Fitting an antibody to a diguanylate cyclase

The target is a diguanylate cyclase from Vibrionales, possibly a single domain of it. Its site poses a mixed chemical problem: flexible, positively charged lysines and arginines lie beside hydrophobic helix residues and polar loops. A binder has to cover the greasy parts while leaving the charged and polar groups with partners or access to water.

Target sequence: MKDQSKQDELTGLYNRKKFDAIKLKEFELIYFDLDGLKKVNDRKGHKVGDLMIVRFSQALSQTVVEDEMVFRVGGDEFVATAQLGRGGDFVSQVSNLLHGENISFSYGIEVTNQDNFQQALEESDKAMYAMKQARSSVAADV

Starting antibody Fv: VH: QVQLQQSGAELMKPGASVKISCKATGYDFIDSTLEWVKQRPGHGLEWIGEIRPDDGTTHYNEKFKGKATFTADKSSNTAYMQLSSLTSEDSAVYYCARINVFNPGELDYWGQGTSVTVSS VL: DIKMTQSPSSMYASLGERVTITCKASQDIDNYLNWFQQKPGKSPKTLIYRASNLKDGVPSRFSGSGSGQDYSLTISSLEYEDMGIYYCLQLDEYPFTFGSGTKLEIK

Backbone model:
Amino acid sequence: MKDQSKQDELTGLYNRKKFDAIKLKEFELIYFDLDGLKKVNDRKGHKVGDLMIVRFSQALSQTVVEDEMVFRVGGDEFVATAQLGRGGDFVSQVSNLLHGENISFSYGIEVTNQDNFQQALEESDKAMYAMKQARSSVAADV
Amino acid sequence: QVQLQQSGAELMKPGASVKISCKATGYDFIDSTLEWVKQRPGHGLEWIGEIRPDDGTTHYNEKFKGKATFTADKSSNTAYMQLSSLTSEDSAVYYCARINVFNPGELDYWGQGTSVTVSS
Amino acid sequence: DIKMTQSPSSMYASLGERVTITCKASQDIDNYLNWFQQKPGKSPKTLIYRASNLKDGVPSRFSGSGSGQDYSLTISSLEYEDMGIYYCLQLDEYPFTFGSGTKLEIK
Repeated sequence: MKDQSKQDELTGLYNRKKFDAIKLKEFELIYFDLDGLKKVNDRKGHKVGDLMIVRFSQALSQTVVEDEMVFRVGGDEFVATAQLGRGGDFVSQVSNLLHGENISFSYGIEVTNQDNFQQALEESDKAMYAMKQARSSVAADV
Repeated sequence: QVQLQQSGAELMKPGASVKISCKATGYDFIDSTLEWVKQRPGHGLEWIGEIRPDDGTTHYNEKFKGKATFTADKSSNTAYMQLSSLTSEDSAVYYCARINVFNPGELDYWGQGTSVTVSS
Repeated sequence: DIKMTQSPSSMYASLGERVTITCKASQDIDNYLNWFQQKPGKSPKTLIYRASNLKDGVPSRFSGSGSGQDYSLTISSLEYEDMGIYYCLQLDEYPFTFGSGTKLEIK
């Protein structure tokens, strides 16, 4: 029965407003950042950028099972609430779907619940940021 | 699977024009831009410019404006670069290469190169 | 135009040695950097994109790092097949510009 005010107009995914109102016990929070969207918009135009966003959200939606949910919470920022133990598999499935589309993303995964939600969001964001940093640092030492 | 097949070597006289082709297979031609790159012996690699086949949008390195002209034919999945008013400095291997529109940070596939030799 | 200063211009290294090649951009290029390998008579082959992402099919001994203006390509344990010329390319801003190349030889 929820109306369009909790859905993103471009993708049909739940929006930030719905995300802020979720009530879940235990889940894996996955934070996604779509790589290069600003550059695509600036160089190729907003129509191409919108298509990139739509194809990314379709991959998220195709990966969702049962009570999992996916959200667009910013221009290039997405969140999934995955079942416990599925976080890694969720990301792998999204990556496989997007490989042929040449779309890449960064992510962070945290186990959380209703009571720890805000801290888990911060930890997922930190984990995603560390992933971007670690790619640069770790690759240099290998 | 993705392949960029370029036209064969060209032996040209000064002042002539040459048109190099780059045929794309294994992907949707309009989902990318085609980059053109010049390599002279001992001079490394130079970016000439690009074309987006979907709408014909081009960007040229200022150094090559007036020298190079890009076109694309969606019906044959082929991009073209014409070089005009050839001089000995245009003798080089020319590559086409691909950037997917969703991954602007990756030049992922290269054609095999087309050798152009300009001799008096 | 963004100038890419690549170093060294050439180098000799032993099999199994750790090799590092650098590129410095004249301005922040936001990790929009590719690394290529070119062998004689062949077209360039993409190794690394977006500074640190290893292209599929490229051996894991290759890695890229850096941010802002300073970027590096590392080969953790040099193999004979790694001989060739290496180039960086920035894709941040038109015109796209290459480094001058690094010739890698086994001694």

Numbering runs sequentially along each chain, not by a standard antibody scheme. All structures here are computer models, and every effect on binding is a prediction from rating those models, not a measurement. Each round makes substitutions in the template, meaning the best design so far, and is compared with it.

Q: What follows from changing light arginine 50 to glutamine, asparagine 53 to aspartate, leucine 91 to phenylalanine and aspartate 92 to glutamate?

A: The variant ranks worse, with no reliable pose. In the template, the CDR-L3 backbone at 91 and 92 hydrogen-bonds to target Arg43, and Asp92 also makes a backbone hydrogen bond and a salt bridge to target Lys39. The CDR-L2 pair only grazes the target. Glutamate keeps the charge but reaches further, which might upset the salt bridge, though no single substitution can be blamed.

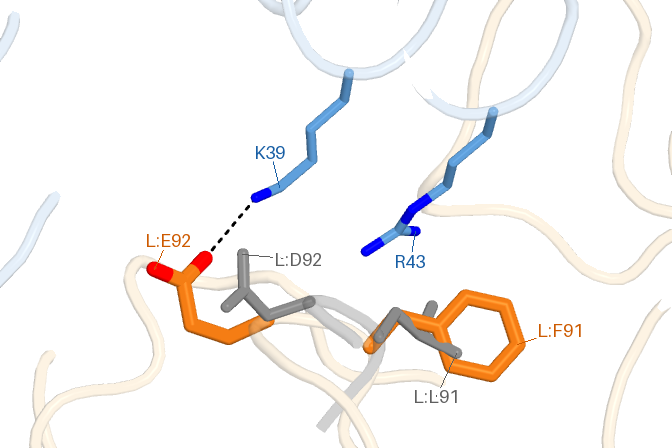
Light aspartate 92 to glutamate and leucine 91 to phenylalanine near target Lys39 and Arg43, with old side chains gray, new ones orange and target residues blue. These views use one predicted model apiece and draw its polar contacts as dashes; the text counts only contacts that most of the models share.

Q: How does heavy proline 104 to phenylalanine, in CDR-H3, fare?

A: It is predicted to impair binding. Pro104 rests against target Lys39 and Val40, whereas the variant cannot be placed with confidence. Proline is compact and restrains the backbone, so a large aromatic ring may cost both fit and loop shape.

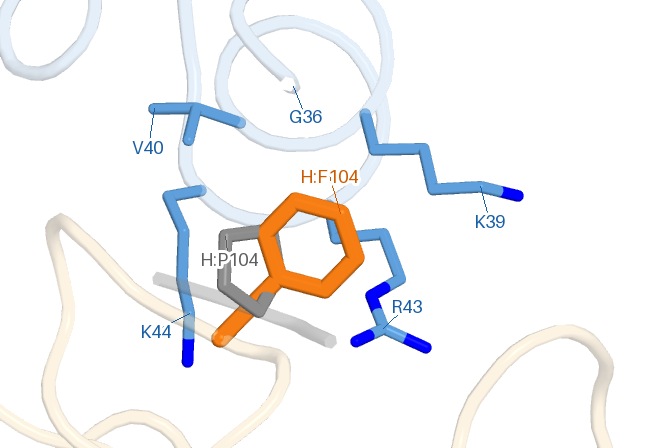
Heavy proline 104 to phenylalanine beside target Lys39, Val40, Arg43 and Lys44.

Q: What about heavy leucine 107 to isoleucine with light leucine 91 to glycine?

A: The pair outperforms the template in silico and replaces it. Heavy 107 has no lasting target contact either way, and light 91 keeps its backbone hydrogen bond to target Arg43. The pose shifts, however. Heavy Arg52 now bonds to the backbone of target Arg43, and heavy Asn100 and Val101 make backbone hydrogen bonds to target Lys44, while Val101 leaves target Val48. The new bonds plausibly explain the gain, but which substitution brings them about is unresolved.

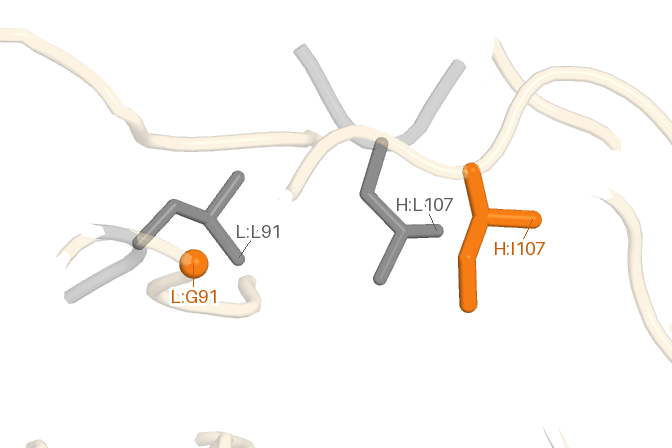
Light leucine 91 to glycine and heavy leucine 107 to isoleucine, with no target residue near enough to draw.

Q: What comes of heavy valine 101 to lysine, with light tyrosine 49 to histidine, tyrosine 94 to histidine and phenylalanine 96 to glycine?

A: This set scores far below the template and yields no trustworthy pose. Heavy Val101 has a backbone bond to target Lys44, and the framework residue light Tyr49 packs against and hydrogen-bonds to target Asn102. Light Phe96 leans on target Arg43, which Tyr94 brushes. Placing lysine near lysine and removing a ring from beside the arginine could each be costly.

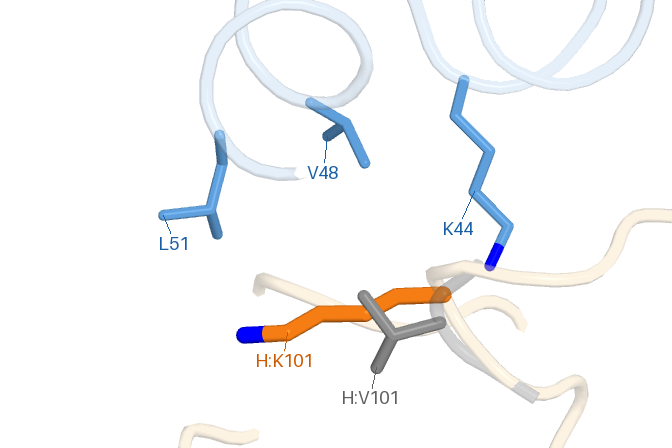
Heavy valine 101 to lysine, laid onto the template's pose, near target Lys44, Val48 and Leu51.

Q: What is the effect of heavy glycine 105 to arginine, in CDR-H3?

A: It is expected to hurt badly. Gly105 just reaches target Arg43, and with arginine there no convincing pose emerges. Likely causes are added bulk, positive charge near target Lys39 and Arg43, or the loss of a backbone shape that glycine permits.

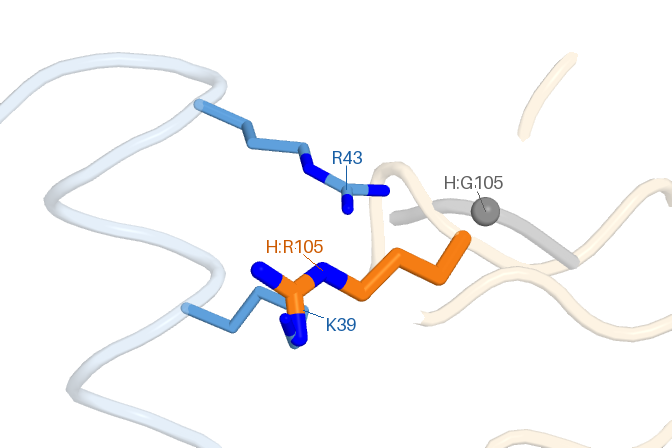
Heavy glycine 105 to arginine, overlaid on the template's pose, with target Lys39 and Arg43.

Q: How do heavy phenylalanine 102 to isoleucine and light tyrosine 49 to leucine compare?

A: They rank far worse, and the pose becomes uncertain. In the template, heavy Phe102 covers a hydrophobic patch of target Val48, Leu51, Met52 and Ile103. Isoleucine is also hydrophobic but lacks the broad, flat ring, and leucine cannot make light Tyr49's hydrogen bond to target Asn102. Either loss may matter.

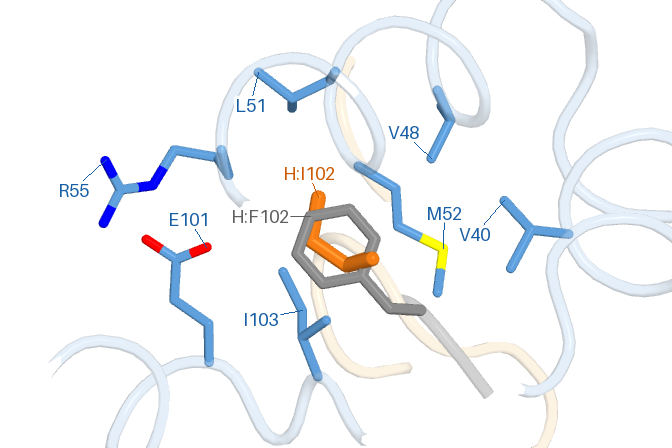
Heavy phenylalanine 102 to isoleucine among target Val48, Leu51, Met52 and Ile103.

Q: And heavy valine 101 to glutamine and phenylalanine 102 to asparagine, with light tyrosine 49 to serine and leucine 54 to glutamine?

A: Binding is predicted to be greatly impaired, with no dependable pose. All the new side chains are polar. Heavy Asn102 seems a poor match for the greasy patch, and light Ser49 is probably too short to stand in for tyrosine. Heavy Val101's backbone bond to target Lys44 and light Leu54's faint contact with target His99 are also at stake, so the cause cannot be narrowed down.

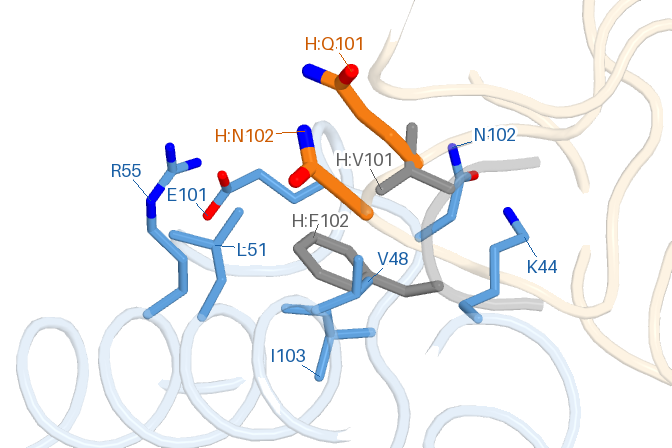
Heavy phenylalanine 102 to asparagine and valine 101 to glutamine, laid onto the template's pose, near target Lys44, Val48, Leu51 and Ile103.

Q: What happens with heavy serine 32 to alanine, proline 104 to tyrosine and glycine 105 to leucine, plus light tyrosine 49 to phenylalanine?

A: The combination underperforms by a wide margin in silico and has no credible pose. Heavy Ser32 only skims target Lys44, and light Phe49 lacks the hydroxyl that bonds to target Asn102. Enlarging heavy 104 and 105 together may crowd target Lys39, Val40 and Arg43, which would agree with the earlier single substitutions.

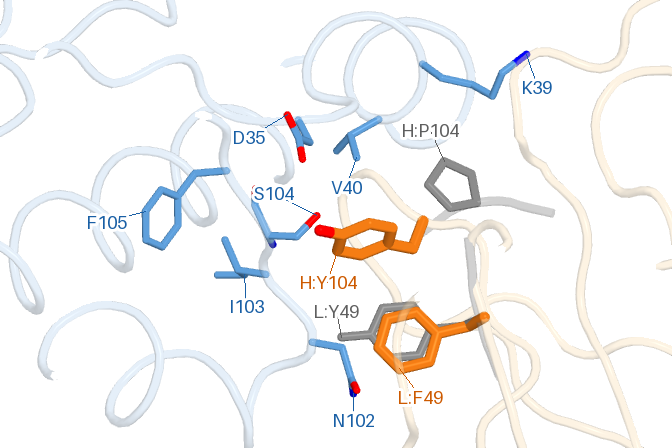
Heavy proline 104 to tyrosine and light tyrosine 49 to phenylalanine, overlaid on the template's pose, with target Lys39, Val40 and Asn102.

Q: Where do heavy asparagine 103 to histidine and light asparagine 31 to glutamine leave the design?

A: It scores far below the template, and its placement is unreliable. Heavy Asn103 lies at the edge of target Asn102, and light Asn31 at the edge of target Arg135 and Ser136. Such faint contacts do not explain so large a drop; a change in loop shape is one possibility.

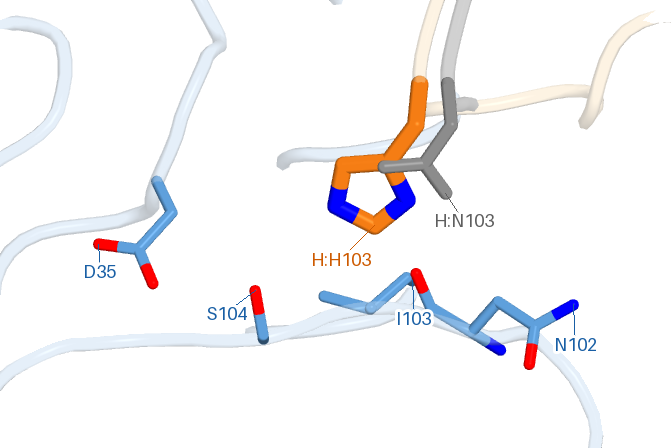
Heavy asparagine 103 to histidine near target Asp35, Asn102, Ile103 and Ser104.

Q: What does light glycine 91 to tyrosine do?

A: It ranks about level, so the template stays. The backbone hydrogen bond to target Arg43 persists. Heavy Asn103 gains a backbone bond to target Lys44, while heavy Pro104 loses target Val40 and light Tyr49 loses its bond to target Asn102. Position 91 appears to work through its backbone, so small size alone is unlikely to explain the earlier gain.

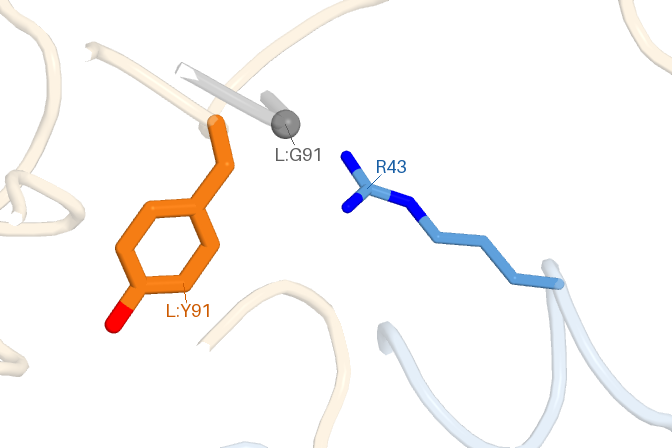
Light glycine 91 to tyrosine beside target Arg43.

Q: How about light lysine 55 to leucine, in CDR-L2?

A: This is expected to help, and the variant becomes the template. Lys55 has no consistent target contact, while Leu55 lightly meets target Asn102. That contact is small, so removing a positive charge that faces a site rich in lysine and arginine may also contribute.

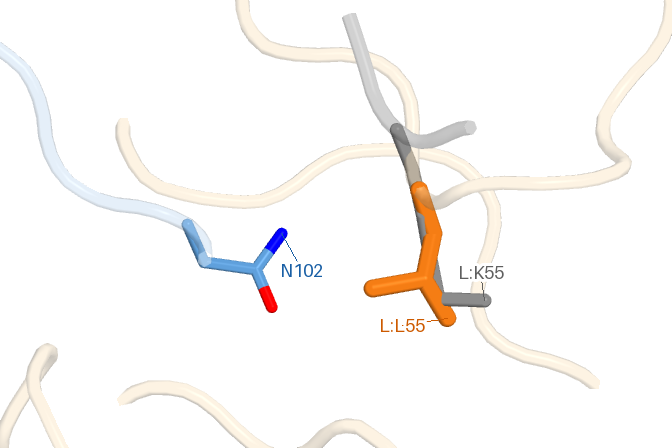
Light lysine 55 to leucine next to target Asn102.

Q: What results from light tyrosine 32 to serine, tyrosine 49 to phenylalanine, leucine 54 to tyrosine and leucine 55 to tyrosine?

A: The set ranks worse. Light Ser32 trades packing against target Lys39 for a hydrogen bond, and Phe49 still packs against target Asn102 but cannot bond to it. Light Tyr54 and Tyr55 sit more fully against target His99 and Asn102, respectively. Yet the pose moves, costing light Asp92 its backbone bond to target Lys39 and light Phe96 its contact with target Arg43. The extra CDR-L2 packing apparently fails to repay these losses.

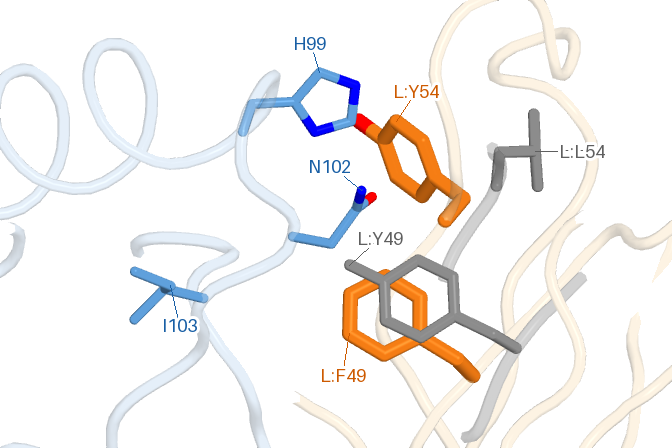
Light tyrosine 49 to phenylalanine and leucine 54 to tyrosine near target His99, Asn102 and Ile103.

Q: What about light tyrosine 94 to phenylalanine, in CDR-L3?

A: It scores about the same and is not kept. Tyr94 packs against target Arg43, while Phe94 makes only glancing contact. Neither the hydroxyl nor the closer packing seems to add much.

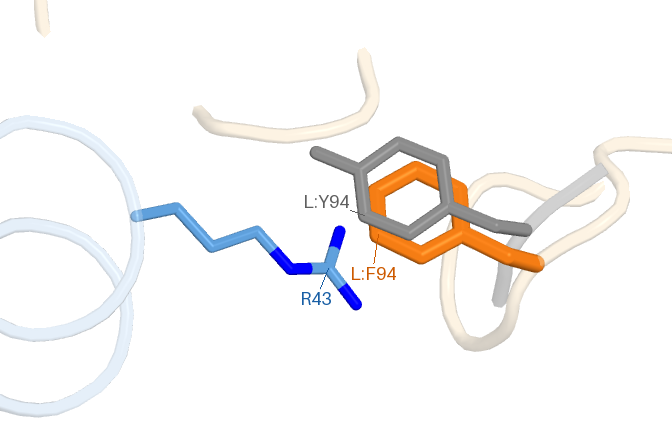
Light tyrosine 94 to phenylalanine beside target Arg43.

Q: How does heavy proline 104 to tyrosine fare alone?

A: It is predicted to impair binding. Pro104 now nestles among target Lys39, Val40, Arg43 and Lys44. Tyrosine adds a hydrogen bond to Arg43 but gives up Val40 and Lys44, and the pose shifts. Heavy Asn100 and Asn103 find new hydrogen bonds, while heavy Arg52 and light Tyr49 lose theirs and Asn100 stops packing against target Asn102. As with phenylalanine, a large ring seems to suit this spot less well than proline.

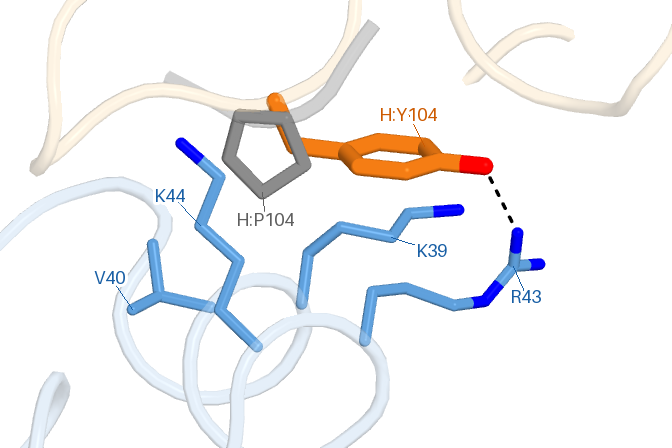
Heavy proline 104 to tyrosine among target Lys39, Val40, Arg43 and Lys44.

Q: What follows from heavy phenylalanine 29 to aspartate and threonine 33 to valine, with light aspartate 30 to glutamate and tyrosine 94 to phenylalanine?

A: The variant ranks better and is carried forward. Heavy 29 and light 30 make no stable target contact before or after, heavy 33 still grazes target Lys44, and light 94 loosens on target Arg43. Elsewhere, heavy Ile30 gains packing against target Leu51, and heavy Arg52 moves its hydrogen bond from the backbone of target Arg43 to that of Lys44. Since light Phe94 is neutral alone, a resettled CDR-H1 or the added negative charge may be responsible.

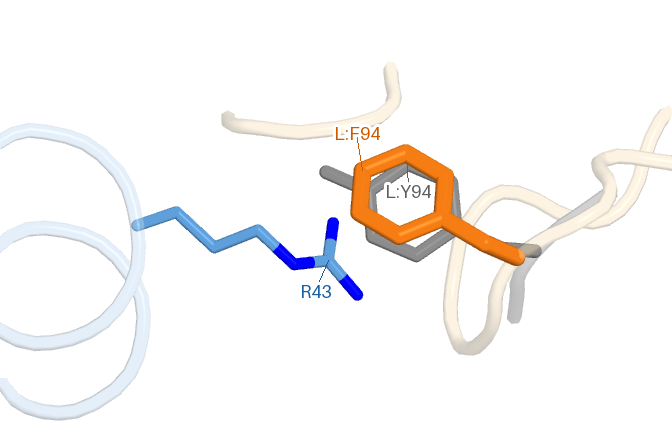
Light tyrosine 94 to phenylalanine, shown with target Arg43.

Q: What is the effect of heavy leucine 34 to valine with light asparagine 53 to leucine?

A: The pair is expected to hurt substantially. Heavy 34 makes no regular target contact in either form, and light 53 only brushes target Ser104 in both, so the contacts leave the drop unexplained. Heavy 34 usually points into the domain's core, where a smaller residue could unsettle CDR-H1.

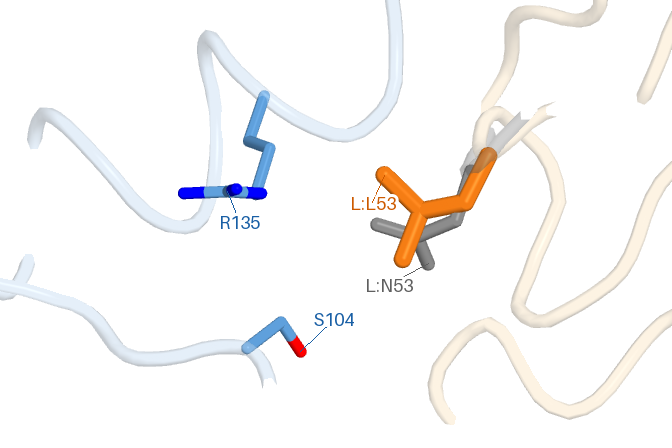
Light asparagine 53 to leucine near target Ser104 and Arg135.

The best design overall comes from round 15. It ranks far better than the start, and its modelled interface is confident. It carries heavy Asp29, Val33 and Ile107, and light Glu30, Leu55, Gly91 and Phe94.

Final antibody Fv: VH: QVQLQQSGAELMKPGASVKISCKATGYDDIDSVLEWVKQRPGHGLEWIGEIRPDDGTTHYNEKFKGKATFTADKSSNTAYMQLSSLTSEDSAVYYCARINVFNPGEIDYWGQGTSVTVSS VL: DIKMTQSPSSMYASLGERVTITCKASQDIENYLNWFQQKPGKSPKTLIYRASNLLDGVPSRFSGSGSGQDYSLTISSLEYEDMGIYYCLQGDEFPFTFGSGTKLEIK

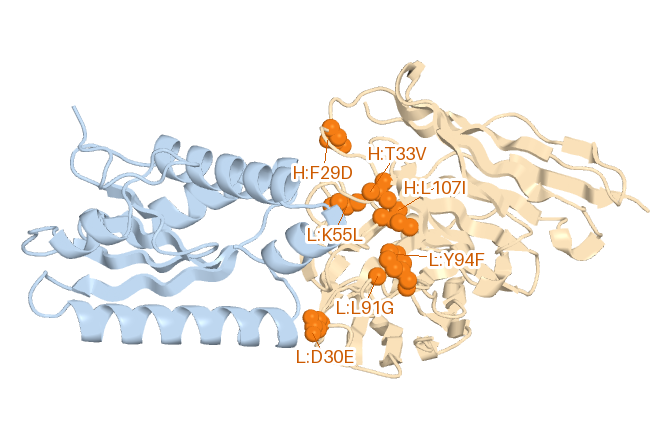
The whole final complex, with the target pale blue, the binder pale orange and side chains that differ from the start as orange spheres.

For this target, the predictions favor keeping CDR-H3 intact: a broad hydrophobic ring at heavy 102 over target Val48, Leu51, Met52 and Ile103, compact proline at heavy 104, and glycine at heavy 105. The case for Phe102 rests on its contacts and on combined substitutions, whereas 104 and 105 are each tested alone.

Target Lys39, Arg43 and Lys44 are met largely through backbone hydrogen bonds, involving light 91 and 92 and heavy 100 and 101, with heavy Arg52 reaching the Lys44 backbone. The best model also has an acidic side chain at light 92 and an aromatic one at light 32 against target Lys39. At the rim, light Tyr49 and heavy Asn103 meet target Asn102, light Asp56 bonds to target His99, and heavy Ile30 covers target Leu51. Leucine is favored over lysine at light 55, while light 91 accepts glycine or tyrosine and light 94 either tyrosine or phenylalanine.

The predictions argue against bulk at heavy 104, bulky positive residues near the target's lysines and arginines, and new contacts that displace established ones. They also suggest caution with residues that hardly meet the target, since changing these accompanies both gains and large losses.